Substitutions in a nanobody against a bacterial DUF2442 protein

The starting design was a nanobody lying across the β-strands of a bacterial DUF2442 domain-containing protein. All structures and outcomes here came from computation, and none was measured.

Target: MFYKIKNVNLLSEYNLLIEFQNNVKKIYDVKPLIEKYSSFKDLINIKGLFKQVKIDKGGYGISWNDNIDLSCNTLWNEGRLI

Starting nanobody: QWQLVESGGGLVQAGGSLRLSCTASGFTFSSYLMGWYRQTAGNEREWVAFIDTDGNTIYADSVKGRFTISRDNAKNTVYLQMNSLKPEDTAVYYCAALPPGSGEVNTPDSYYWGQGTPVTVSS

The predicted pose of the binder on its target:
């Protein structure tokens, strides 16, 4: 079962507070992805890019640009419950 | 006009404790997620702890087990109890109020910020 994204708060340059439509909140740390995947390194290398994140239409994910995104399923399964 | 006023900072020896307070006015405190950030010279503010409207809490790994965030909605106040302090906890501590959900991404530019309260932990 997939829970759509209702709201996102940027806590810091690498941390997101995600609220899902079922009112569950999780924190997600993007830093391991930046260290692991070259496409995510642009979040460090391009000034201001991290702050440009948007919720995808329908709430199925978040995107920084055409090359860097995370699905709601990834955020749900890998985020830390709060 | 909204206002966040931090207090309780100071000089303390390593292993000691401090309790920070942040009193809010000019907005509906109970509807906002509240948090603490800290900042050292030359660095960006880093998050420390958050507490949501239902009282659920989360902590940065560096402070987990040592710091406790709490809120008192009747007093419009959020607290940070800091125990087992270390020299690396030395920073200016800022209270932040995060807007309620709107279906859009909220960034730190949209948060309410206090003026900060300095904490120095000596070895």
């Amino acid at each position: 079962m997939f829970y759509k994204i209702k709201n996102v708060n940027l806590l810091s340059e690498y941390n997101l507070l995600i609220e899902f439509q079922n009112n569950v909140k999780k924190i997600y740390d993007v830093k391991p992805l930046i260290e692991k995947y070259s496409s995510f390194k642009d979040l460090i290398n391009i000034k201001g890019l991290f702050k440009q994140v948007k919720i995808d239409k329908g709430g199925y994910g978040i995107s920084w640009n055409d090359n860097i995104d995370l699905s709601c399923n990834t955020l749900w399964n890998e985020g830390r419950l709060i | 006009q909204w206002q966040l006023v931090e207090s309780g900072g100071g000089l303390v020896q390593a292993g000691g404790s401090l309790r920070l307070s942040c009193t809010a006015s000019g907005f509906t405190f109970s509807s906002y997620l509240m948090g603490w950030y800290r900042q050292t010279a030359g660095n960006e503010r880093e998050w420390v702890a958050f507490i949501d409207t239902d009282g659920n809490t989360i902590y940065a790994d560096s402070v987990k087990g040592r710091f406790t965030i709490s809120r008192d909605n009747a007093k419009n106040t959020v607290y940070l109890q800091m125990n087992s302090l270390k020299p690396e906890d030395t920073a200016v501590y800022y209270c932040a109020a995060l807007p309620p959900g709107s279906g859009e991404v909220n960034t730190p530019d949209s948060y309410y910020w206090g003026q900060g309260t300095p904490v120095t932990v000596s070895s």

Numbering is sequential along each chain, not by an antibody scheme. CDR3 ran alongside a target strand, with its Asn106 pairing backbone to backbone with target Val8 and Leu10. Nanobody Tyr37, Trp47 and Phe50 gathered around target Leu11, while nanobody Asp52 and Asp61 formed salt bridges to target Lys25 and Arg80, respectively. Each variant was built on the best design so far, called the parent.

1. I58L+N106V changed CDR2 Ile58, which touched target Ile27 and Ile82, and CDR3 Asn106, which hydrogen-bonded to target Asn9. With both introduced, the predicted complex was about as tight as before, and the parent stayed. Val106 kept the backbone pairing but not the Asn9 bond, and nanobody Gly103 gained a hydrogen bond to target Asn7. Leu58 lost target Ile82, and the salt bridge to target Arg80 disappeared, at no evident net cost.

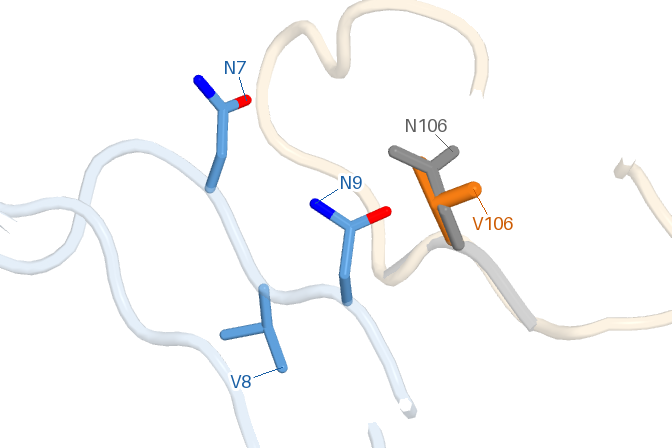
N106V beside target Asn7, Val8 and Asn9, with the old side chain gray, the new one orange and target residues blue. In every panel, a dashed line is a polar contact in that particular model; only those that persist from model to model count as bonds in the text.

2. D52Y+V105W replaced Asp52, the partner of target Lys25, and CDR3 Val105, which nestled among target Val8, Val53, Lys54 and Ile55. The predicted affinity trailed the parent's by a wide margin, and the pair was dropped. No reliable pose emerged. Losing the salt bridge or crowding the valine's site could each have been responsible.

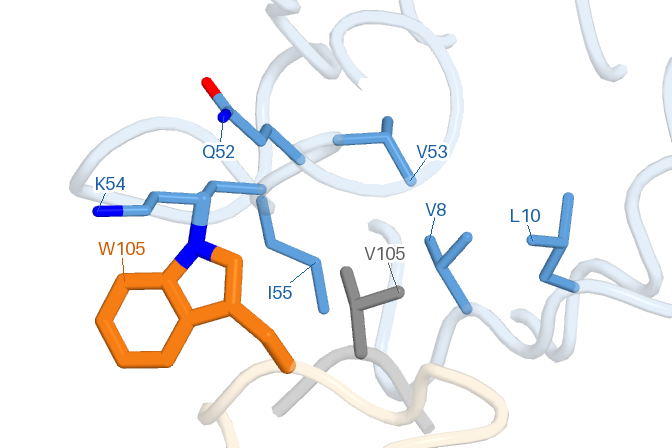
V105W with target Val8, Val53, Lys54 and Ile55.

3. F50R altered the CDR2 phenylalanine resting on target Leu11. Its computed binding was judged far worse than the parent's, and it was discarded. The nanobody could not be placed with confidence, plausibly because a charged group was poorly tolerated against this hydrophobic patch.

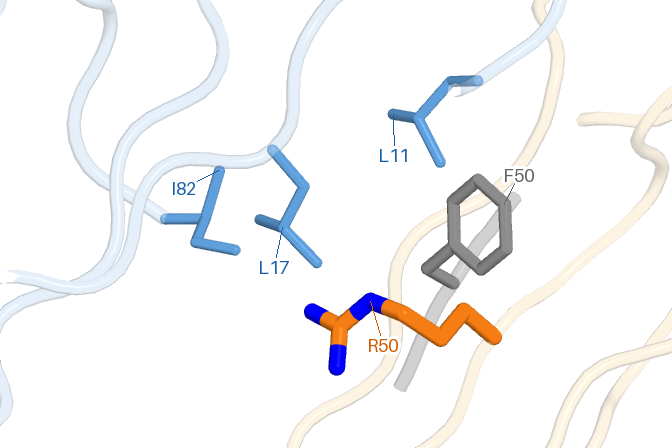
F50R with target Leu11, Leu17 and Ile82.

4. N106V, now alone, removed the amide beside target Asn9. When it was introduced, the modelled complex was essentially no different in strength, so the parent remained. Again the backbone pairing survived and nanobody Gly103 bonded to target Asn7, suggesting that the lost Asn9 hydrogen bond was dispensable or compensated.

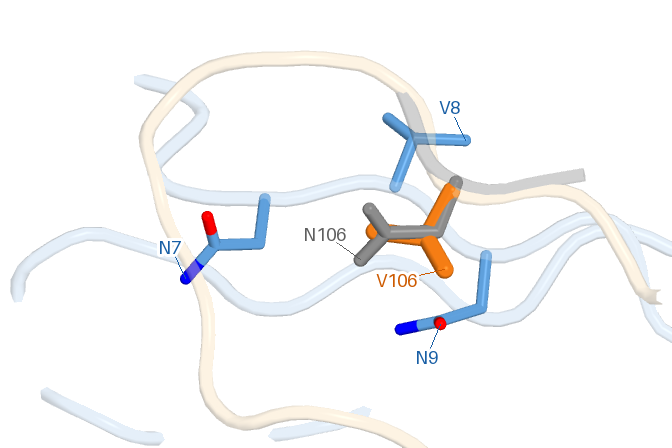
N106V with target Asn7, Val8 and Asn9.

5. I58F put a ring where Ile58 met target Ile27 and Ile82. The expected affinity roughly equalled that of the parent, which was retained. Phe58 kept both contacts and also reached target Leu17 and Lys25, so touching more surface was apparently not enough.

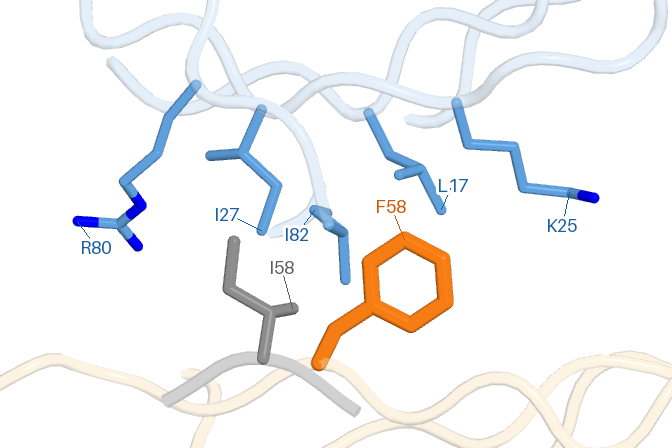
I58F with target Leu17, Lys25, Ile27 and Ile82.

6. N106F exchanged the asparagine bonded to target Asn9 for an aromatic residue. Its predicted binding was judged better, and it became the parent. Phe106 preserved the backbone pairing and lay against target Asn7 and Asn9. Elsewhere, CDR1 Leu33 met target Leu17 and Lys25, and CDR2 Ile58 met target Arg80. The broad ring probably covered the strand's face in a way that valine could not.

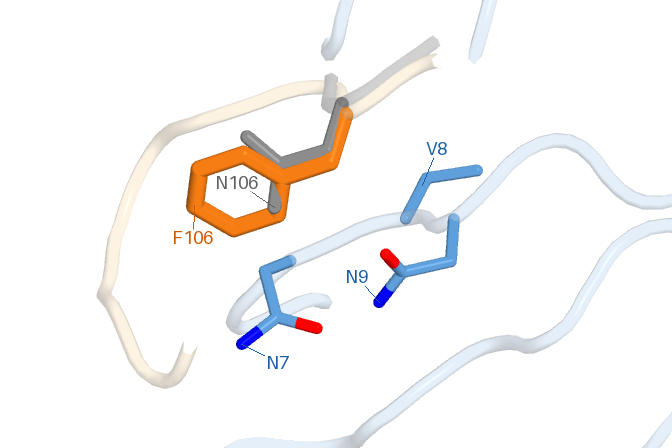
N106F with target Asn7, Val8 and Asn9.

7. S102R+G103N changed CDR3 at target Lys6, which Ser102 touched and Gly103 held by a backbone hydrogen bond. With the pair introduced, the predicted complex was weaker, and neither was kept. Asn103 retained the bond, but Arg102 only grazed target Lys6 and Asn7. A positive charge near the lysine, or the loss of glycine's conformational freedom, may have hurt.

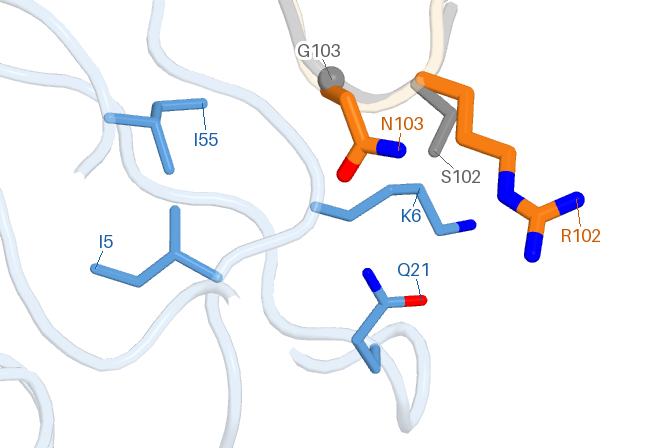
S102R+G103N with target Ile5, Lys6, Gln21 and Ile55.

8. N56I+I58G altered CDR2 Asn56, on target Ile82, and Ile58, on target Ile27, Arg80 and Ile82. The computed affinity fell short of the parent's, and the variant was set aside. Ile56 still met Ile82, but Gly58 scarcely reached Ile27, and nanobody Leu33 lost its contacts. Stripping the side chain from position 58 was the likelier cause, though it was not tested separately.

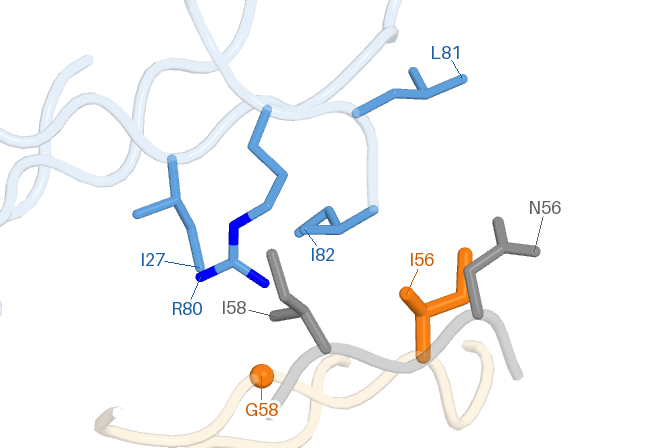
N56I+I58G with target Ile27, Arg80 and Ile82.

9. N56M+V105F replaced Asn56, beside target Ile82, and Val105, in the niche lined by target Val8, Val53 and Ile55. Modelled binding was judged far worse, and the parent stood. There was no trustworthy pose to inspect, but as in variant 2, an aromatic residue at 105 may have been too large.

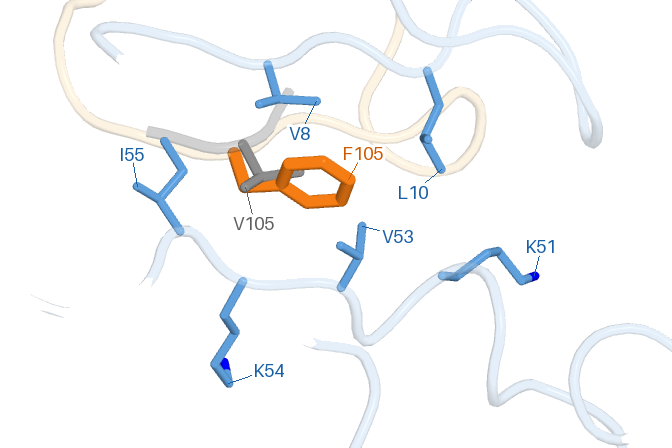
V105F with target Val8, Val53, Lys54 and Ile55.

10. F50W enlarged the ring that now touched target Leu11 and Ile27. When it was introduced, the complex was predicted to be weaker, so Phe50 stayed. Trp50 kept Leu11 but traded Ile27 for target Leu17 and Ile82. Nanobody Leu33 lost target Leu17, and nanobody Ile58 and Tyr59 lost target Arg80, as though the indole had displaced its neighbours.

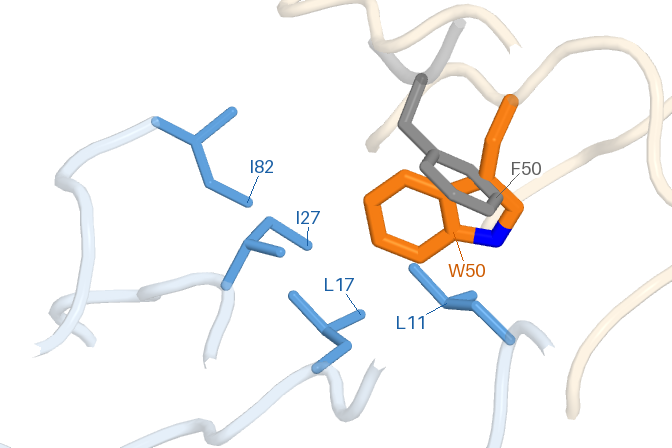
F50W with target Leu11, Leu17, Ile27 and Ile82.

11. T57S trimmed a CDR2 threonine that only brushed target Ile82. The predicted affinity about matched the parent's, and the substitution was not adopted. Ser57 was just as peripheral, so the methyl group seemed to matter little, although nanobody Asn56 slipped off Ile82.

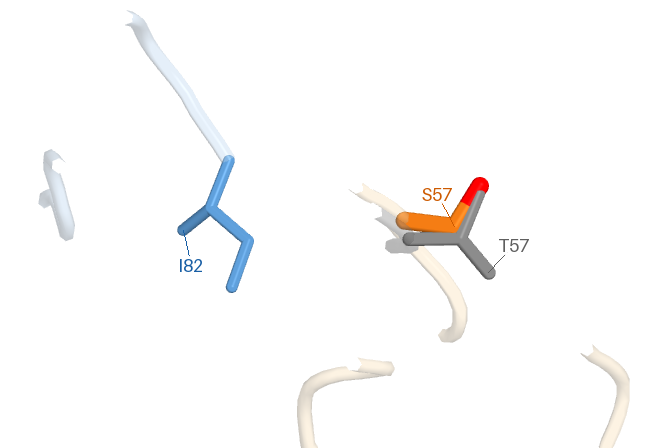
T57S with target Ile82.

12. L33I+T53S changed Leu33, against target Leu17 and Lys25, and CDR2 Thr53, which had no persistent target contact. Computed binding was judged better, and both were carried forward. Ile33 touched the same residues, and Ser53 remained out of contact. A better fit at 33 or a subtle adjustment of CDR2 was possible, but the contacts did not explain the gain.

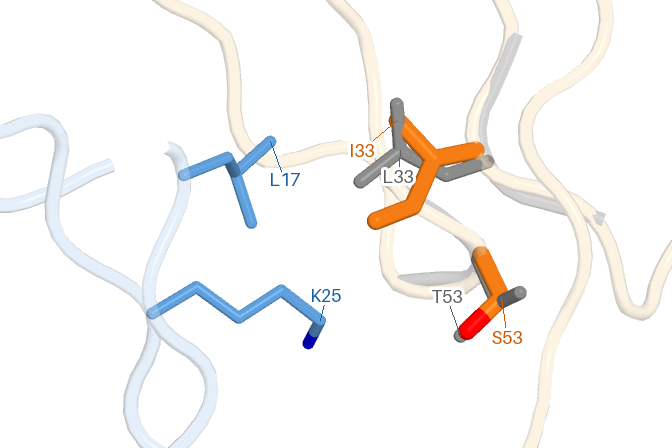
L33I+T53S with target Leu17 and Lys25.

13. I58L, this time alone, replaced the isoleucine lying on target Ile27 and Ile82. With it, the modelled complex was much weaker, and Ile58 was retained. Leu58 kept both partners, but nanobody Ile33, Phe50 and Tyr111 lost their packing against target Leu17, Ile27 and Asn9, respectively, while CDR3 gained contact with target Leu10. Since leucine had been tolerated in variant 1, its effect probably depended on the surrounding sequence.

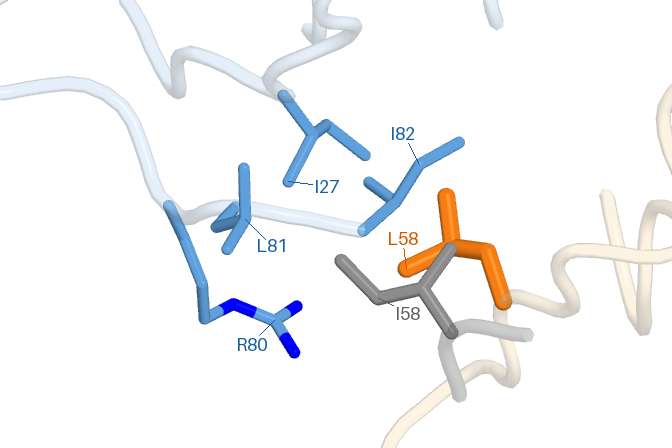
I58L with target Ile27, Arg80 and Ile82.

14. G101L+V105F altered CDR3 Gly101, whose backbone bonded to target Asn7, and Val105, seated against target Val8 and Val53 through Ile55. The expected affinity lagged far behind the parent's, and the pair was rejected. No dependable pose was found. Suspicion again fell on bulk at 105, although replacing the glycine could also have distorted the loop.

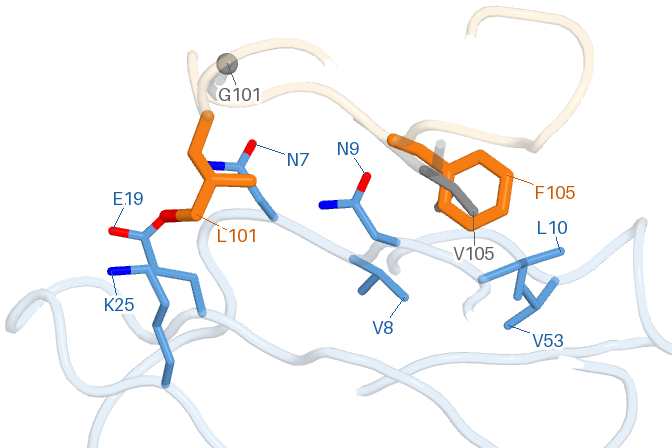
G101L+V105F with target Asn7, Val8, Asn9 and Val53.

15. S110D placed an acid at a CDR3 position with no lasting target contact. Its predicted binding was judged better, and it became the parent. Asp110 made no steady contact either, leaving the gain unexplained. Longer-range electrostatics or an effect on loop shape may have contributed.

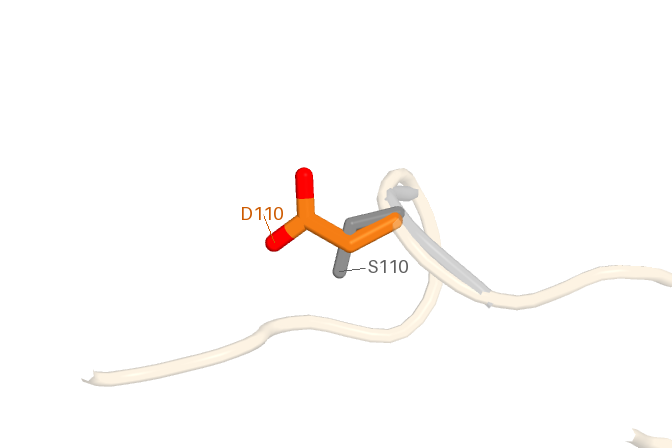
S110D, with no target residue near enough to be drawn.

16. F106L removed the ring lying over target Asn9. When it was introduced, the computed complex was weaker, and Phe106 stayed. Leu106 maintained the backbone pairing but no longer covered Asn9, and nanobody Tyr111 lost its hydrogen bond to that residue. Packing against target Lys6 and Ile82 also thinned. This suggested that the ring's shape mattered more than hydrophobicity alone.

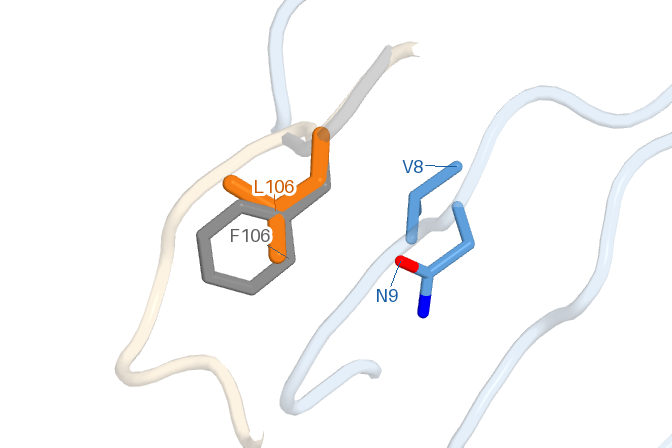
F106L with target Val8 and Asn9.

17. I58W+S102Q replaced Ile58, on target Ile27, Arg80 and Ile82, and Ser102, on target Lys6. The predicted affinity trailed that of the parent, which was kept. Trp58 held Ile27, reached target Lys25 and Leu81 and bonded to the Arg80 backbone, while Gln102 added a hydrogen bond to target Gln21. However, both Trp58 and nanobody Asn56 lost target Ile82. That may have outweighed the new bonds, though neither substitution was isolated.

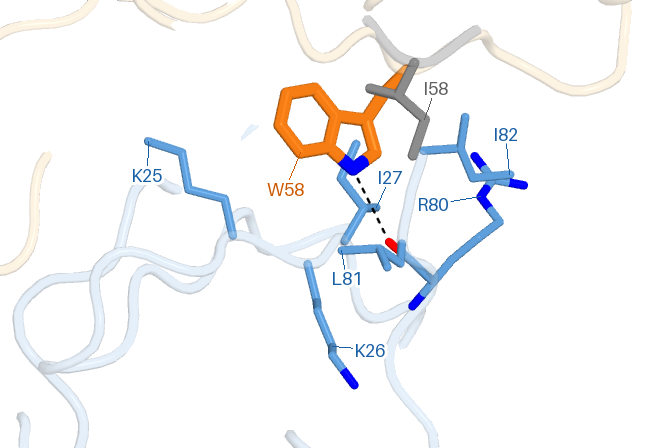
I58W with target Lys25, Ile27, Arg80, Leu81 and Ile82.

The best design was variant 15, which carried L33I+T53S+N106F+S110D. It was predicted to bind far better than the starting nanobody, with a confidently modelled interface.

Final nanobody: QWQLVESGGGLVQAGGSLRLSCTASGFTFSSYIMGWYRQTAGNEREWVAFIDSDGNTIYADSVKGRFTISRDNAKNTVYLQMNSLKPEDTAVYYCAALPPGSGEVFTPDDYYWGQGTPVTVSS

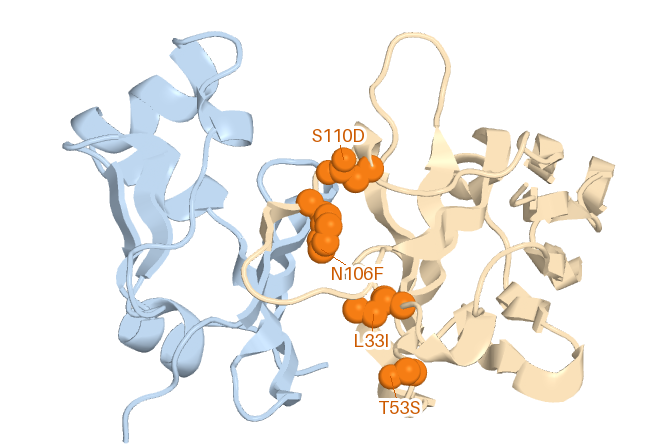
The whole final complex, with the target pale blue, the nanobody pale orange and side chains that differ from the start as orange spheres.

For this target, the predictions favored a CDR3 that paired its backbone with target Lys6, Val8 and Leu10 and laid Phe106 over target Asn9. They also appeared to favor a compact hydrophobic residue at nanobody 105. Every variant with an aromatic there fared far worse, although each carried a second substitution.

Across the sheet, the favored arrangement put nanobody Trp47 and Phe50 on target Leu11 and Ile27, nanobody Ile33 on target Leu17 and Lys25, and nanobody Ile58 on target Ile27 and Ile82. Nanobody Asp52 and Asp61 supplied acids opposite target Lys25 and Arg80, though neither was tested alone. Ser53, introduced together with Ile33, and Asp110 were favored without steady target contact.

The predictions argued against arginine or tryptophan at nanobody 50 and leucine at 106, and, less directly, against replacing the CDR3 glycines. Position 58 tolerated phenylalanine early on, but nothing tried there bettered isoleucine, and even leucine was costly in a later parent. Preserving the fit of neighbouring residues seemed to count for more than adding contacts.